# Designing a nanobody against tubulin-specific chaperone A

The target is tubulin-specific chaperone A from Rhabditomorpha. The site is a largely helical surface where several arginines and a glutamate surround a patch of nonpolar side chains.

Target sequence: MDPAALKQVKIQTSVVKRIMKEHACYTKEVEKELQKIEKMKSEARNEDDEYAIKKAEQVLQETRLMISDTARRCVRATEELRKLIKDCSLEECQELTEAKAQVEAASAALSS

Starting nanobody: EVQLVESGGGLVQAGGSLRLSCVASGITVEDNIMAWYRQPPGNERDWVATIYKEMKVYADSVKGRFTVSRDNAKNTLYLQMNSLEPEDTATYYCWDEYNKIWGQGTLVTVSS

Co-folded model of the target and the binder:
């Protein structure tokens, strides 16, 4: 068992997990922001209210960019983890099992 | 030498459909992270979609309307664009993430 290879697999597995969590958090945040904006629009009465809506829409646009960014980063991080699994000489172990499971989880979450 | 050649662009009415192709040489599209970007007139190049293995991820603005796919036998990447809107007007580029190579681009114009 190569300690350096094991460390790389553990680190990259954690990277994929973190990116997937970030993506899920931003996805939930967009839903909250859309609900907030919809309410603001239904109650809007003056120019101050219209300005607040524009600012909220700017925040929503930023959150949507983070969803897109984390999705792209997740595809790349998952590909890197697949390469580490393929290229390593590790004997079957818990870390390798967890890495393979994380690749499958990320692939399922991002498929079609 | 790695080369990406896009085709299939043209003029289409809003609500219409187009399919873009990107023929690759010097690489295998199956083994690489491949993407579509677009550059609206006078603007920065924006990410559209990424494909790797079974993973397909899309920018929020195109979800449900665009589909990325590939034909490994023809070494070709596709972008199916449905329900086109005037804001989809752009030059569309194929991108190889691993080699950092762009294609020449194909212009899509969506008229109202």
């Amino acid at each position: 068992m190569d300690p350096a290879a094991l460390k790389q697999v553990k680190i990259q597995t954690s990277v994929v997990k973190r990116i997937m969590k970030e993506h899920a958090c931003y996805t939930k945040e967009v839903e909250k922001e859309l609900q907030k904006i919809e309410k603001m629009k239904s109650e809007a009465r003056n120019e101050d209210d219209e300005y607040a809506i524009k600012k909220a829409e700017q925040v929503l646009q930023e959150t949507r960019l983070m969803i897109s960014d984390t999705a792209r980063r997740c595809v790349r991080a998952t590909e890197e983890l697949r390469k580490l699994i393929k290229d390593c000489s590790l004997e079957e172990c818990q870390e390798l099992t967890e890495a393979k499971a994380q690749v499958e989880a990320a692939s399922a979450a991002l498929s079609s | 030498e790695v080369q990406l050649v896009e085709s299939g662009g043209g003029l289409v009415q809003a609500g219409g459909s187009l399919r873009l192709s990107c023929v690759a040489s010097g690489i295998t599209v199956e083994d690489n992270i491949m993407a579509w970007y677009r550059q609206p007139p006078g603007n920065e190049r924006d990410w559209v979609a990424t494909i790797y293995k079974e993973m397909k991820v899309y920018a929020d603005s195109v979800k449900g309307r665009f589909t990325v796919s590939r034909d490994n036998a023809k070494n070709t990447l596709y972008l199916q664009m449905n329900s086109l809107e005037p804001e989809d007007t752009a030059t569309y580029y194929c991108w190889d993430e691993y080699n950092k190579i762009w294609g020449q681009g194909t212009l899509v114009t969506v008229s109202s």

All structures and binding effects here are computer predictions, not measurements. Residues are numbered sequentially along each chain, with no antibody numbering scheme.

At the start, the nanobody's CDR1 and CDR2 loops cover target Val75 and its neighbours, while CDR3 reaches target Arg76. The framework also takes part: Trp47 lies against target Ser68 and Arg72, and Asp60 forms a salt bridge with target Arg64. Each trial mutates the best nanobody so far, called the parent sequence, and is compared with it.

## The loops facing target Val75, Arg76 and Arg82

Trial 1 changes Ile33 to Trp in CDR1, where the isoleucine rests against target Val75, Arg76 and Glu79. The modelled interface deteriorates. No reliable pose emerges, possibly because an indole ring is too large for the space that isoleucine fills.

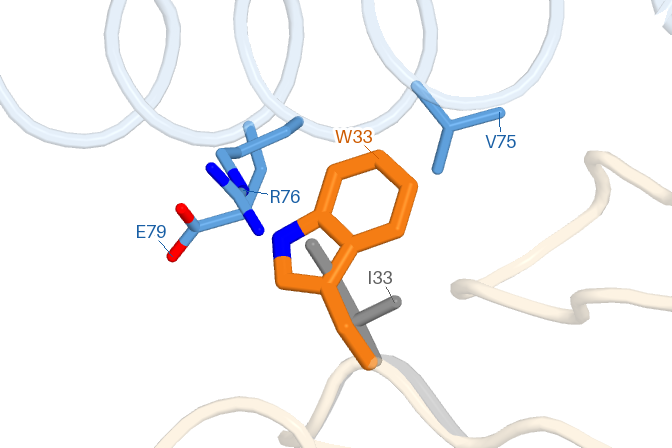
Ile33 to Trp overlaid on the parent pose, with the old side chain gray, the new one orange, and target Val75, Arg76 and Glu79 blue. These views use one predicted model apiece and draw its polar contacts as dashes; the discussion ignores those that don't recur across predictions.

Trial 2 combines Lys56 to Arg in CDR2 with Glu97 to Pro in CDR3. Lys56 makes a backbone-to-backbone hydrogen bond with target Leu110, and Glu97 forms a salt bridge with target Arg76. Predicted binding is weaker, and the nanobody's placement becomes uncertain. Proline removes the acid and constrains the backbone, making it the likelier culprit, though the mutations are not separated.

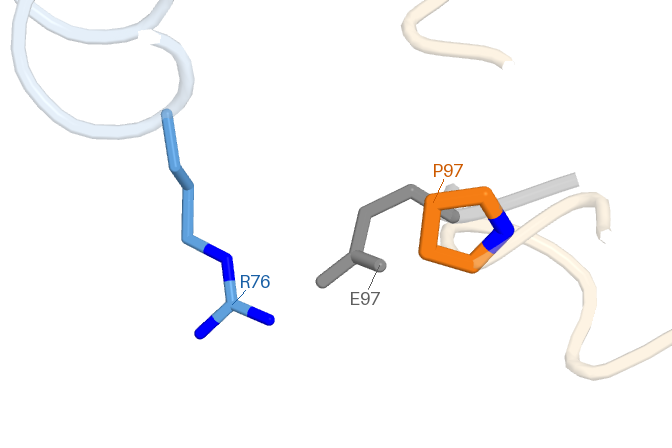
Glu97 to Pro on the parent pose, beside target Arg76.

Trial 3 changes Lys53 to Asn in CDR2, where the lysine only grazes target Arg82. The variant scores far above the starting design and becomes the parent sequence. Asn53 also has little contact with Arg82, but framework Tyr37 gains a hydrogen bond to target Arg72, and binder Met55 adds packing against target Cys74 and Ala106. Removing a positive charge next to an arginine may relieve repulsion and let the whole nanobody settle more closely.

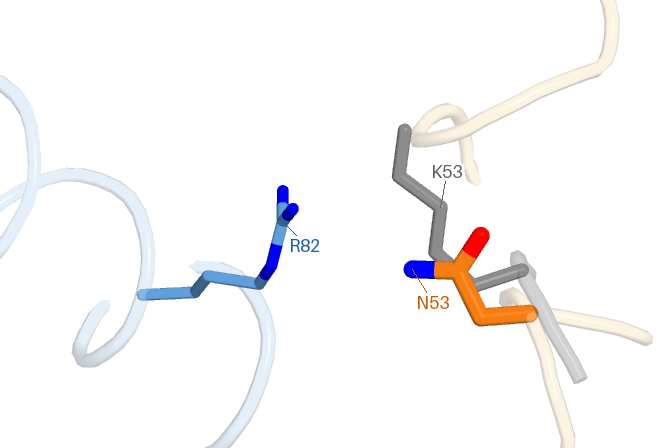
Lys53 to Asn beside target Arg82.

Trial 4 makes two CDR1 mutations, Asp31 to Trp and Ile33 to Tyr. In the current parent, Asp31 forms a salt bridge with target Arg82, and Ile33 still sits on target Val75, Arg76 and Glu79. This is expected to be a much weaker binder, and it has no dependable pose. The lost charge pair, crowding by the new rings, or both could be responsible.

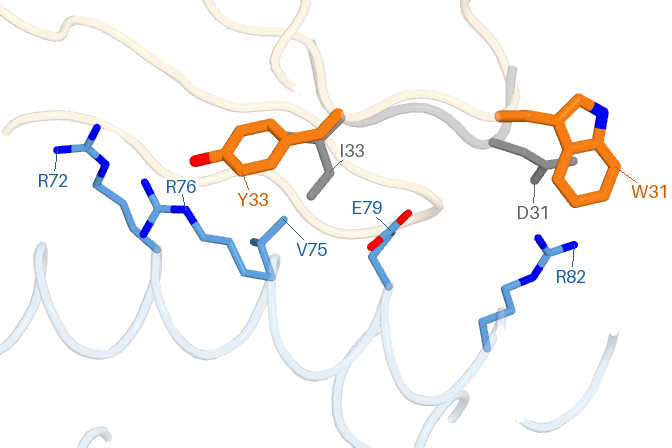
Ile33 to Tyr and Asp31 to Trp on the parent pose, with target Arg72, Val75, Arg76, Glu79 and Arg82.

In trial 5, Asp31 to Tyr comes with Tyr98 to Gly in CDR3. Asp31 pairs with target Arg82, whereas Tyr98 just brushes target Lys83. The modelled interface deteriorates sharply, leaving the binding mode unresolved. Tyrosine cannot replace the aspartate's charge, and glycine may also loosen CDR3.

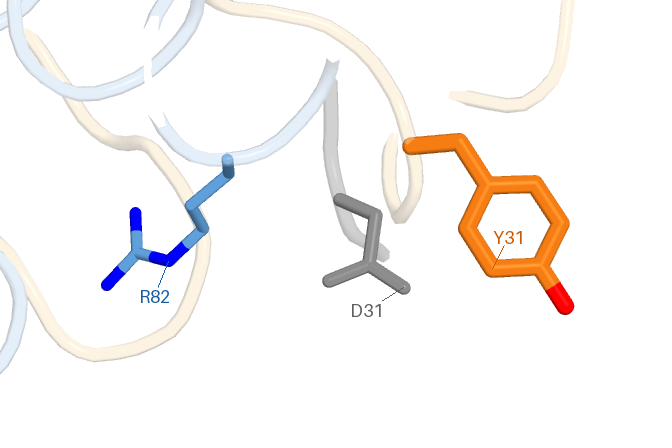
Asp31 to Tyr next to target Arg82.

Trial 6 pairs Tyr58 to Leu in CDR2 with Glu97 to Lys. Both old residues make only light contact in this parent, Tyr58 with target Ser68 and Ser112, and Glu97 with target Arg76. The pair scores far below the parent sequence and cannot be placed with confidence. A lysine facing an arginine suggests repulsion, although this trial alone cannot assign the blame.

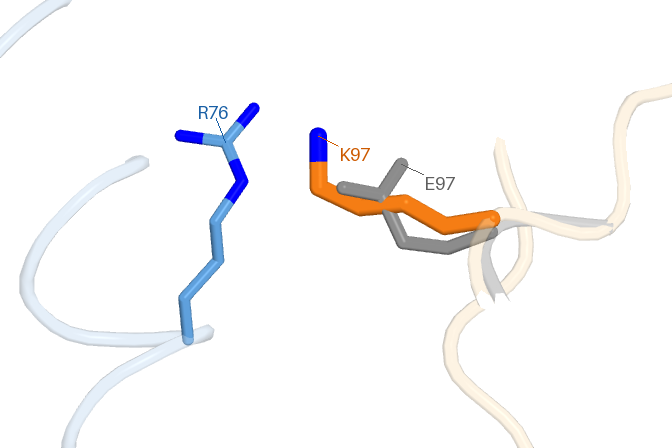
Glu97 to Lys on the parent pose, facing target Arg76.

## CDR2 and its neighbours

Trial 7 changes Lys56 to Ile, at the residue whose main chain hydrogen-bonds to that of target Leu110. Predicted binding is much weaker, with no trustworthy pose. Isoleucine has the same backbone groups, so the contact does not explain the loss. Its branched, nonpolar side chain might disturb the local conformation.

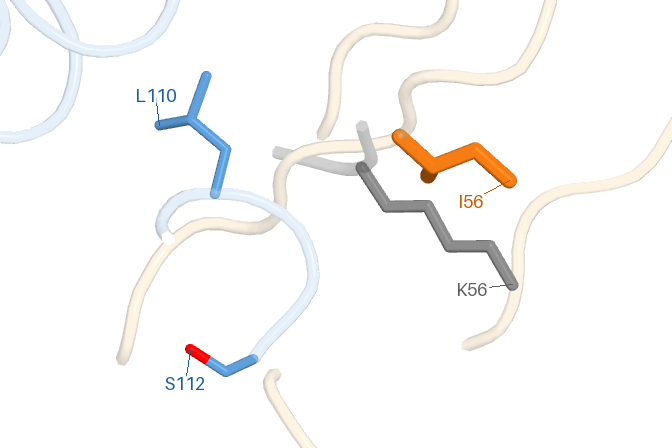
Lys56 to Ile with target Leu110 and Ser112.

Trial 8 tries Asp31 to Asn together with Glu54 to Leu. Asp31 holds the salt bridge to target Arg82, and Glu54 in CDR2 skims target Ser107, Leu110 and Ser111. The combination is expected to hurt badly, and no clear pose is found. Asparagine keeps aspartate's shape without its charge, which hints that the charge matters in this parent, but a leucine at the polar rim could also contribute.

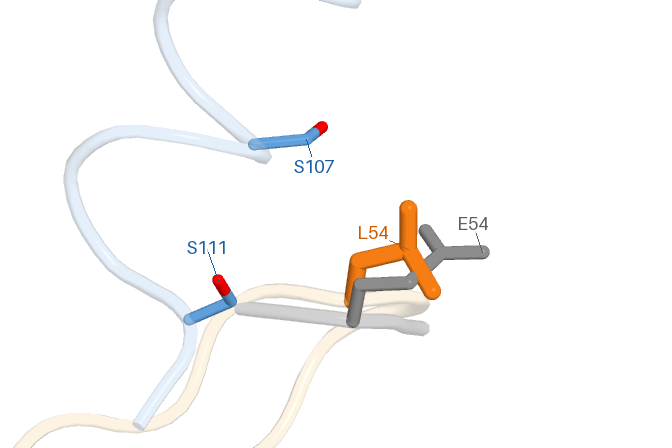
Glu54 to Leu on the parent pose, near target Ser107 and Ser111.

Trial 9 changes Asn53 to Gly, removing a side chain that hardly reaches target Arg82. The variant scores far below the parent sequence, and its position on the target is uncertain. So faint a contact seems unlikely to account for this. Glycine may make CDR2 too flexible, in which case being uncharged is not enough here.

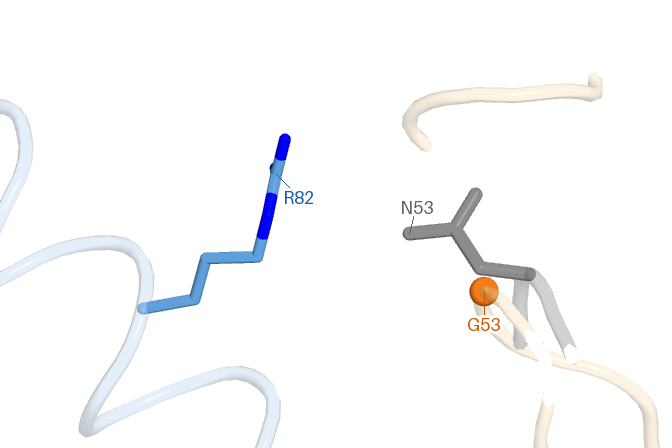
Asn53 to Gly on the parent pose, with target Arg82.

Trial 10 combines Thr50 to Ile and Asn53 to Leu, at CDR2 positions that lightly touch target Val75 and Arg82, respectively. Predicted binding is about the same, so the parent sequence stays. Ile50 now packs against target Arg72 and Leu53 against Arg82, which also gains a hydrogen bond from binder Tyr52. However, binder Tyr37 loses its bond to Arg72, and binder Val57 trades target Val75 and Leu110 for Arg72. The gains and losses appear to cancel.

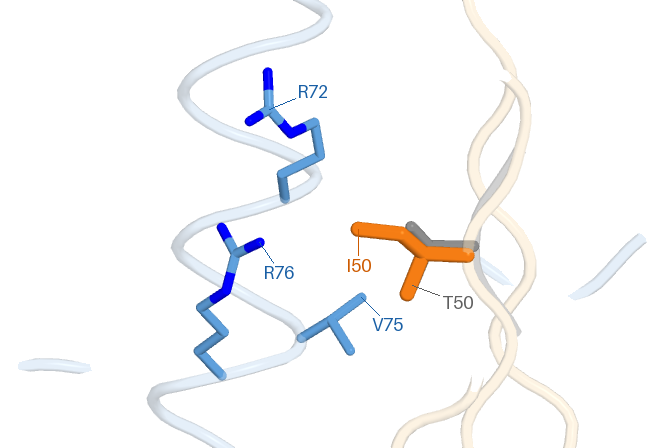
Thr50 to Ile among target Arg72, Val75 and Arg76.

Trial 11 changes Ala59 to Met, at a CDR2 position in marginal contact with target Ser68. The modelled interface is essentially unchanged, and the mutation is not kept. Methionine makes the same glancing contact, so its extra length apparently finds nothing to bury against.

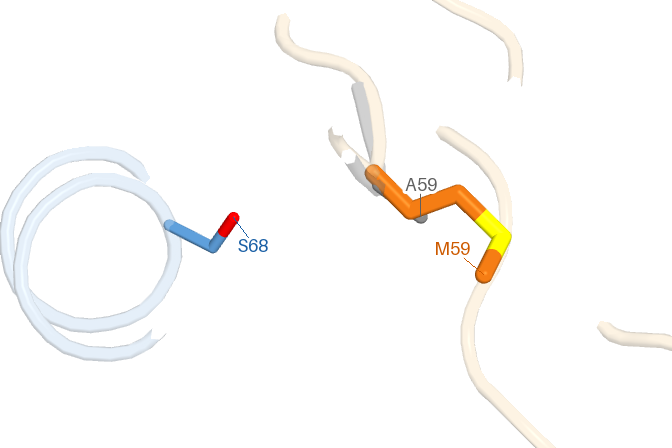
Ala59 to Met near target Ser68.

Trial 12 introduces Ile33 to Lys and Thr50 to Trp. Ile33 covers target Val75, Arg76 and Glu79, while Thr50 just reaches Val75. The result is expected to be a far weaker binder and gives no credible pose. Lysine would put a positive charge near Val75 and Arg76, and tryptophan may overfill the middle of the interface.

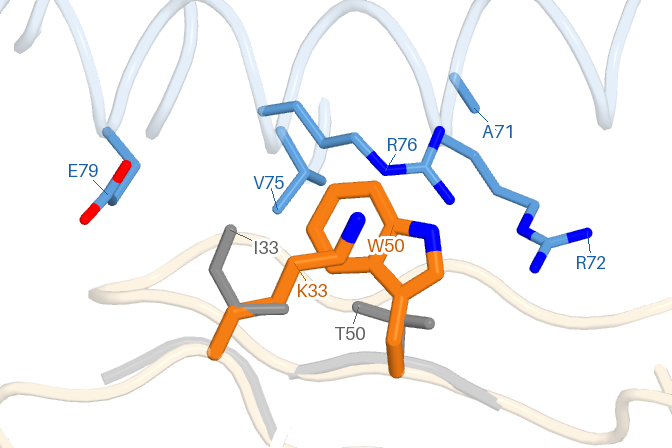
Ile33 to Lys and Thr50 to Trp on the parent pose, with target Ala71, Arg72, Val75, Arg76 and Glu79.

## CDR3 and CDR2 around target Glu79 and Ser107

Trial 13 joins Tyr58 to Leu with Tyr98 to Asn. Both tyrosines are peripheral, Tyr58 brushing target Ser68 and Ser112, and Tyr98 brushing target Lys83. The modelled interface improves, and both mutations join Asn53 in the parent sequence. Asn98 hydrogen-bonds to target Glu79, Leu58 only grazes Ser68, and binder Val57 loses its packing against target Val75 and Leu110. A short amide donating a hydrogen bond to a carboxylate is a plausible source of the gain, though neither mutation is tested alone. Since Leu58 is acceptable here, Lys97 looks like the main problem in trial 6.

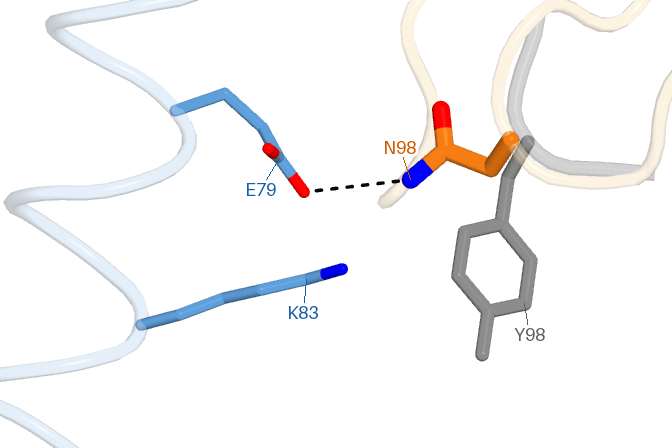
Tyr98 to Asn with target Glu79 and Lys83.

Trial 14 makes the mutations Asn53 to Val and Glu54 to Ser. Asn53 lies at the edge of target Arg82, and Glu54 at the edge of target Ser107, Leu110 and Ser111. The variant scores about level with the parent sequence and is not adopted. Both new residues keep the same slight contacts, suggesting that neither the amide nor the acid is essential.

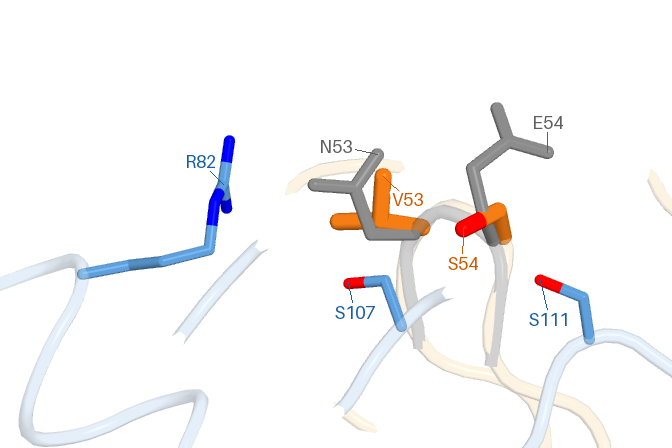
Glu54 to Ser and Asn53 to Val with target Arg82, Ser107 and Ser111.

Trial 15 changes Glu97 to Ser. In this parent, the glutamate both lies against target Arg76 and forms a salt bridge with it. Predicted binding is far weaker, and the pose is no longer well defined. Serine is short and neutral, so it probably supplies neither interaction. As a single mutation, this is the cleanest evidence for the value of Glu97.

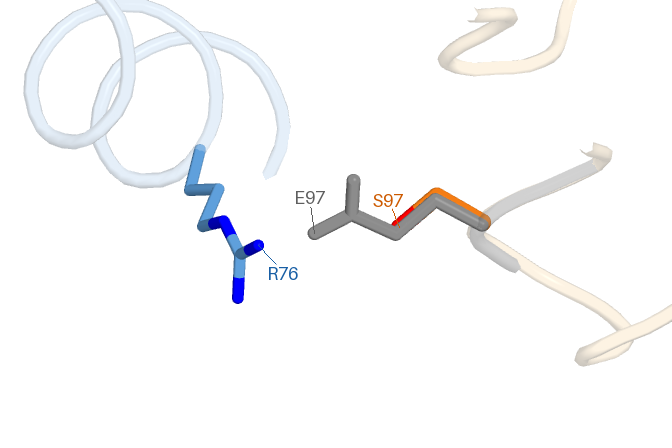
Glu97 to Ser on the parent pose, opposite target Arg76.

Trial 16 tries Asn53 to Ser with Glu54 to Trp, again replacing light contacts with target Arg82 and with target Ser107, Leu110 and Ser111. The modelled interface deteriorates severely, without a convincing pose. Tryptophan may be too bulky for this edge, or serine may support the loop poorly, as suspected for glycine.

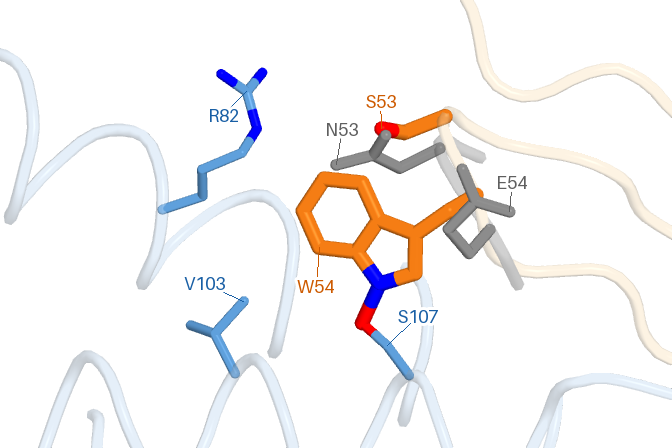
Glu54 to Trp and Asn53 to Ser with target Arg82, Val103 and Ser107.

Trial 17 combines Tyr52 to Lys in CDR2 with Glu97 to Asp. Tyr52 spreads across target Val75, Glu79 and Arg82 and hydrogen-bonds to Arg82, while Glu97 has its packing and salt bridge with target Arg76. The pair scores far below the parent sequence. Lys52 packs against Glu79 and forms a salt bridge with it, but gives up Val75 and Arg82. Asp97 keeps its salt bridge without the packing. Elsewhere, binder Ile33 comes off target Val75, binder Met55 comes off target Cys74, and binder Tyr37 loses its bond to target Arg72. An added charge pair apparently cannot make up for a looser fit.

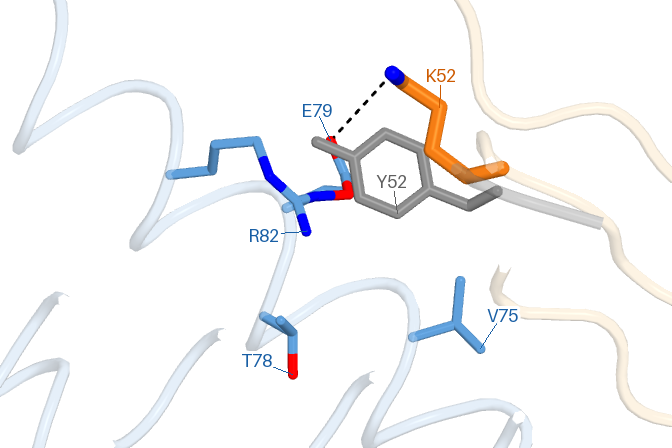
Tyr52 to Lys with target Val75, Thr78, Glu79 and Arg82.

Trial 18 changes only Tyr52 to Glu, replacing the ring that spans target Val75, Glu79 and Arg82. This is expected to hurt greatly, and no reliable complex results. Glutamate might pair with Arg82, but it would also sit near Glu79. Together with trial 17, this suggests that a broad, neutral ring suits this mixed surface better than either charge.

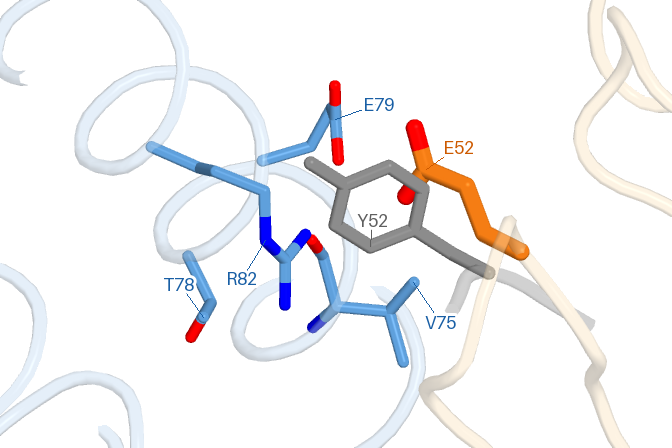
Tyr52 to Glu facing target Val75, Thr78, Glu79 and Arg82.

Trial 19 changes Glu54 to Lys, reversing the charge of a residue that skims target Ser107, Leu110 and Ser111. Predicted binding is about unchanged, and the parent sequence is retained. Lys54 keeps those faint contacts and just reaches target Glu104, so charge seems to matter little at this position.

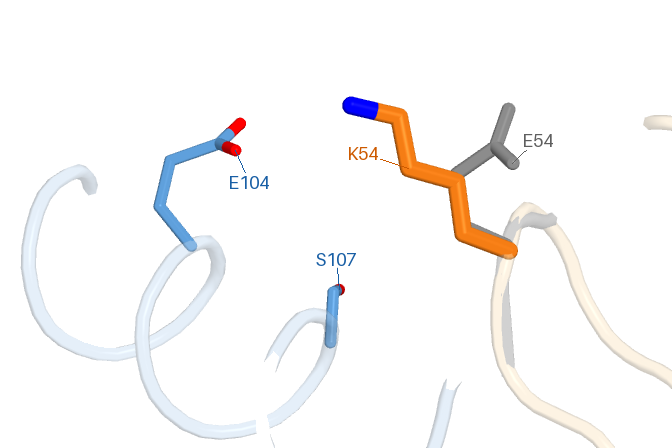
Glu54 to Lys near target Glu104 and Ser107.

## The interface as a whole

The best design is the one from trial 13, carrying Lys53 to Asn, Tyr58 to Leu and Tyr98 to Asn. It is expected to be a much stronger binder than the starting nanobody, and its interface is predicted with confidence.

Final nanobody: EVQLVESGGGLVQAGGSLRLSCVASGITVEDNIMAWYRQPPGNERDWVATIYNEMKVLADSVKGRFTVSRDNAKNTLYLQMNSLEPEDTATYYCWDENNKIWGQGTLVTVSS

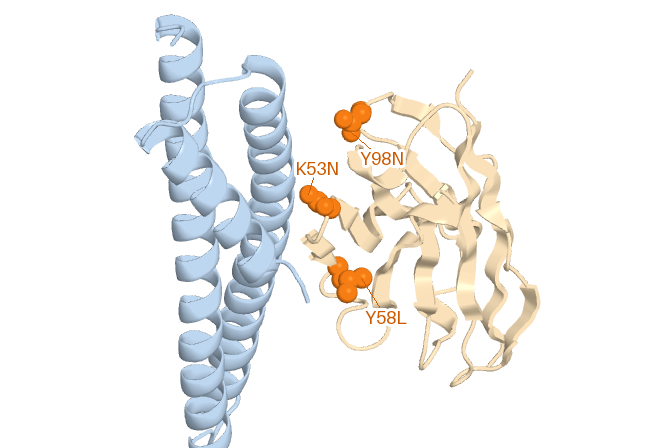
The final complex, with the target pale blue, the nanobody pale orange and the side chains that differ from the start as orange spheres.

The predictions favor a closely fitting, largely nonpolar core over target Val75, made of binder Ile33, Tyr52 and Met55. Position 33 appears to suit a compact aliphatic side chain, and position 52 an aromatic ring that can also hydrogen-bond to target Arg82. The flexible Met55 reaches from target Cys74, Val75 and Thr78 across to Ala106, Ser107 and Leu110.

Around that core, the favored design gives the target's charged residues polar partners: Glu97 for target Arg76, Asn98 for target Glu79, Tyr37 for target Arg72 and Asp60 for target Arg64. Binder Trp47 and Val57 add packing, and Lys56 holds the backbone bond to target Leu110. Binder positions 37, 47, 55, 57 and 60 are never mutated, so their roles rest on the modelled contacts alone. Binder Asp31 also seems worth keeping, although it is only changed alongside other residues and its salt bridge is not among the final contacts.

At binder position 53, the predictions favor an uncharged residue such as asparagine, with valine and leucine tolerated in the pairs tried. Positions 54 and 59 allow some variety. They argue against lysine or glycine at 53, isoleucine at 56, a charge at 52 and any loss of the glutamate at 97. Large rings are also disfavored at 33 and, less certainly, at 31, 50 and 54.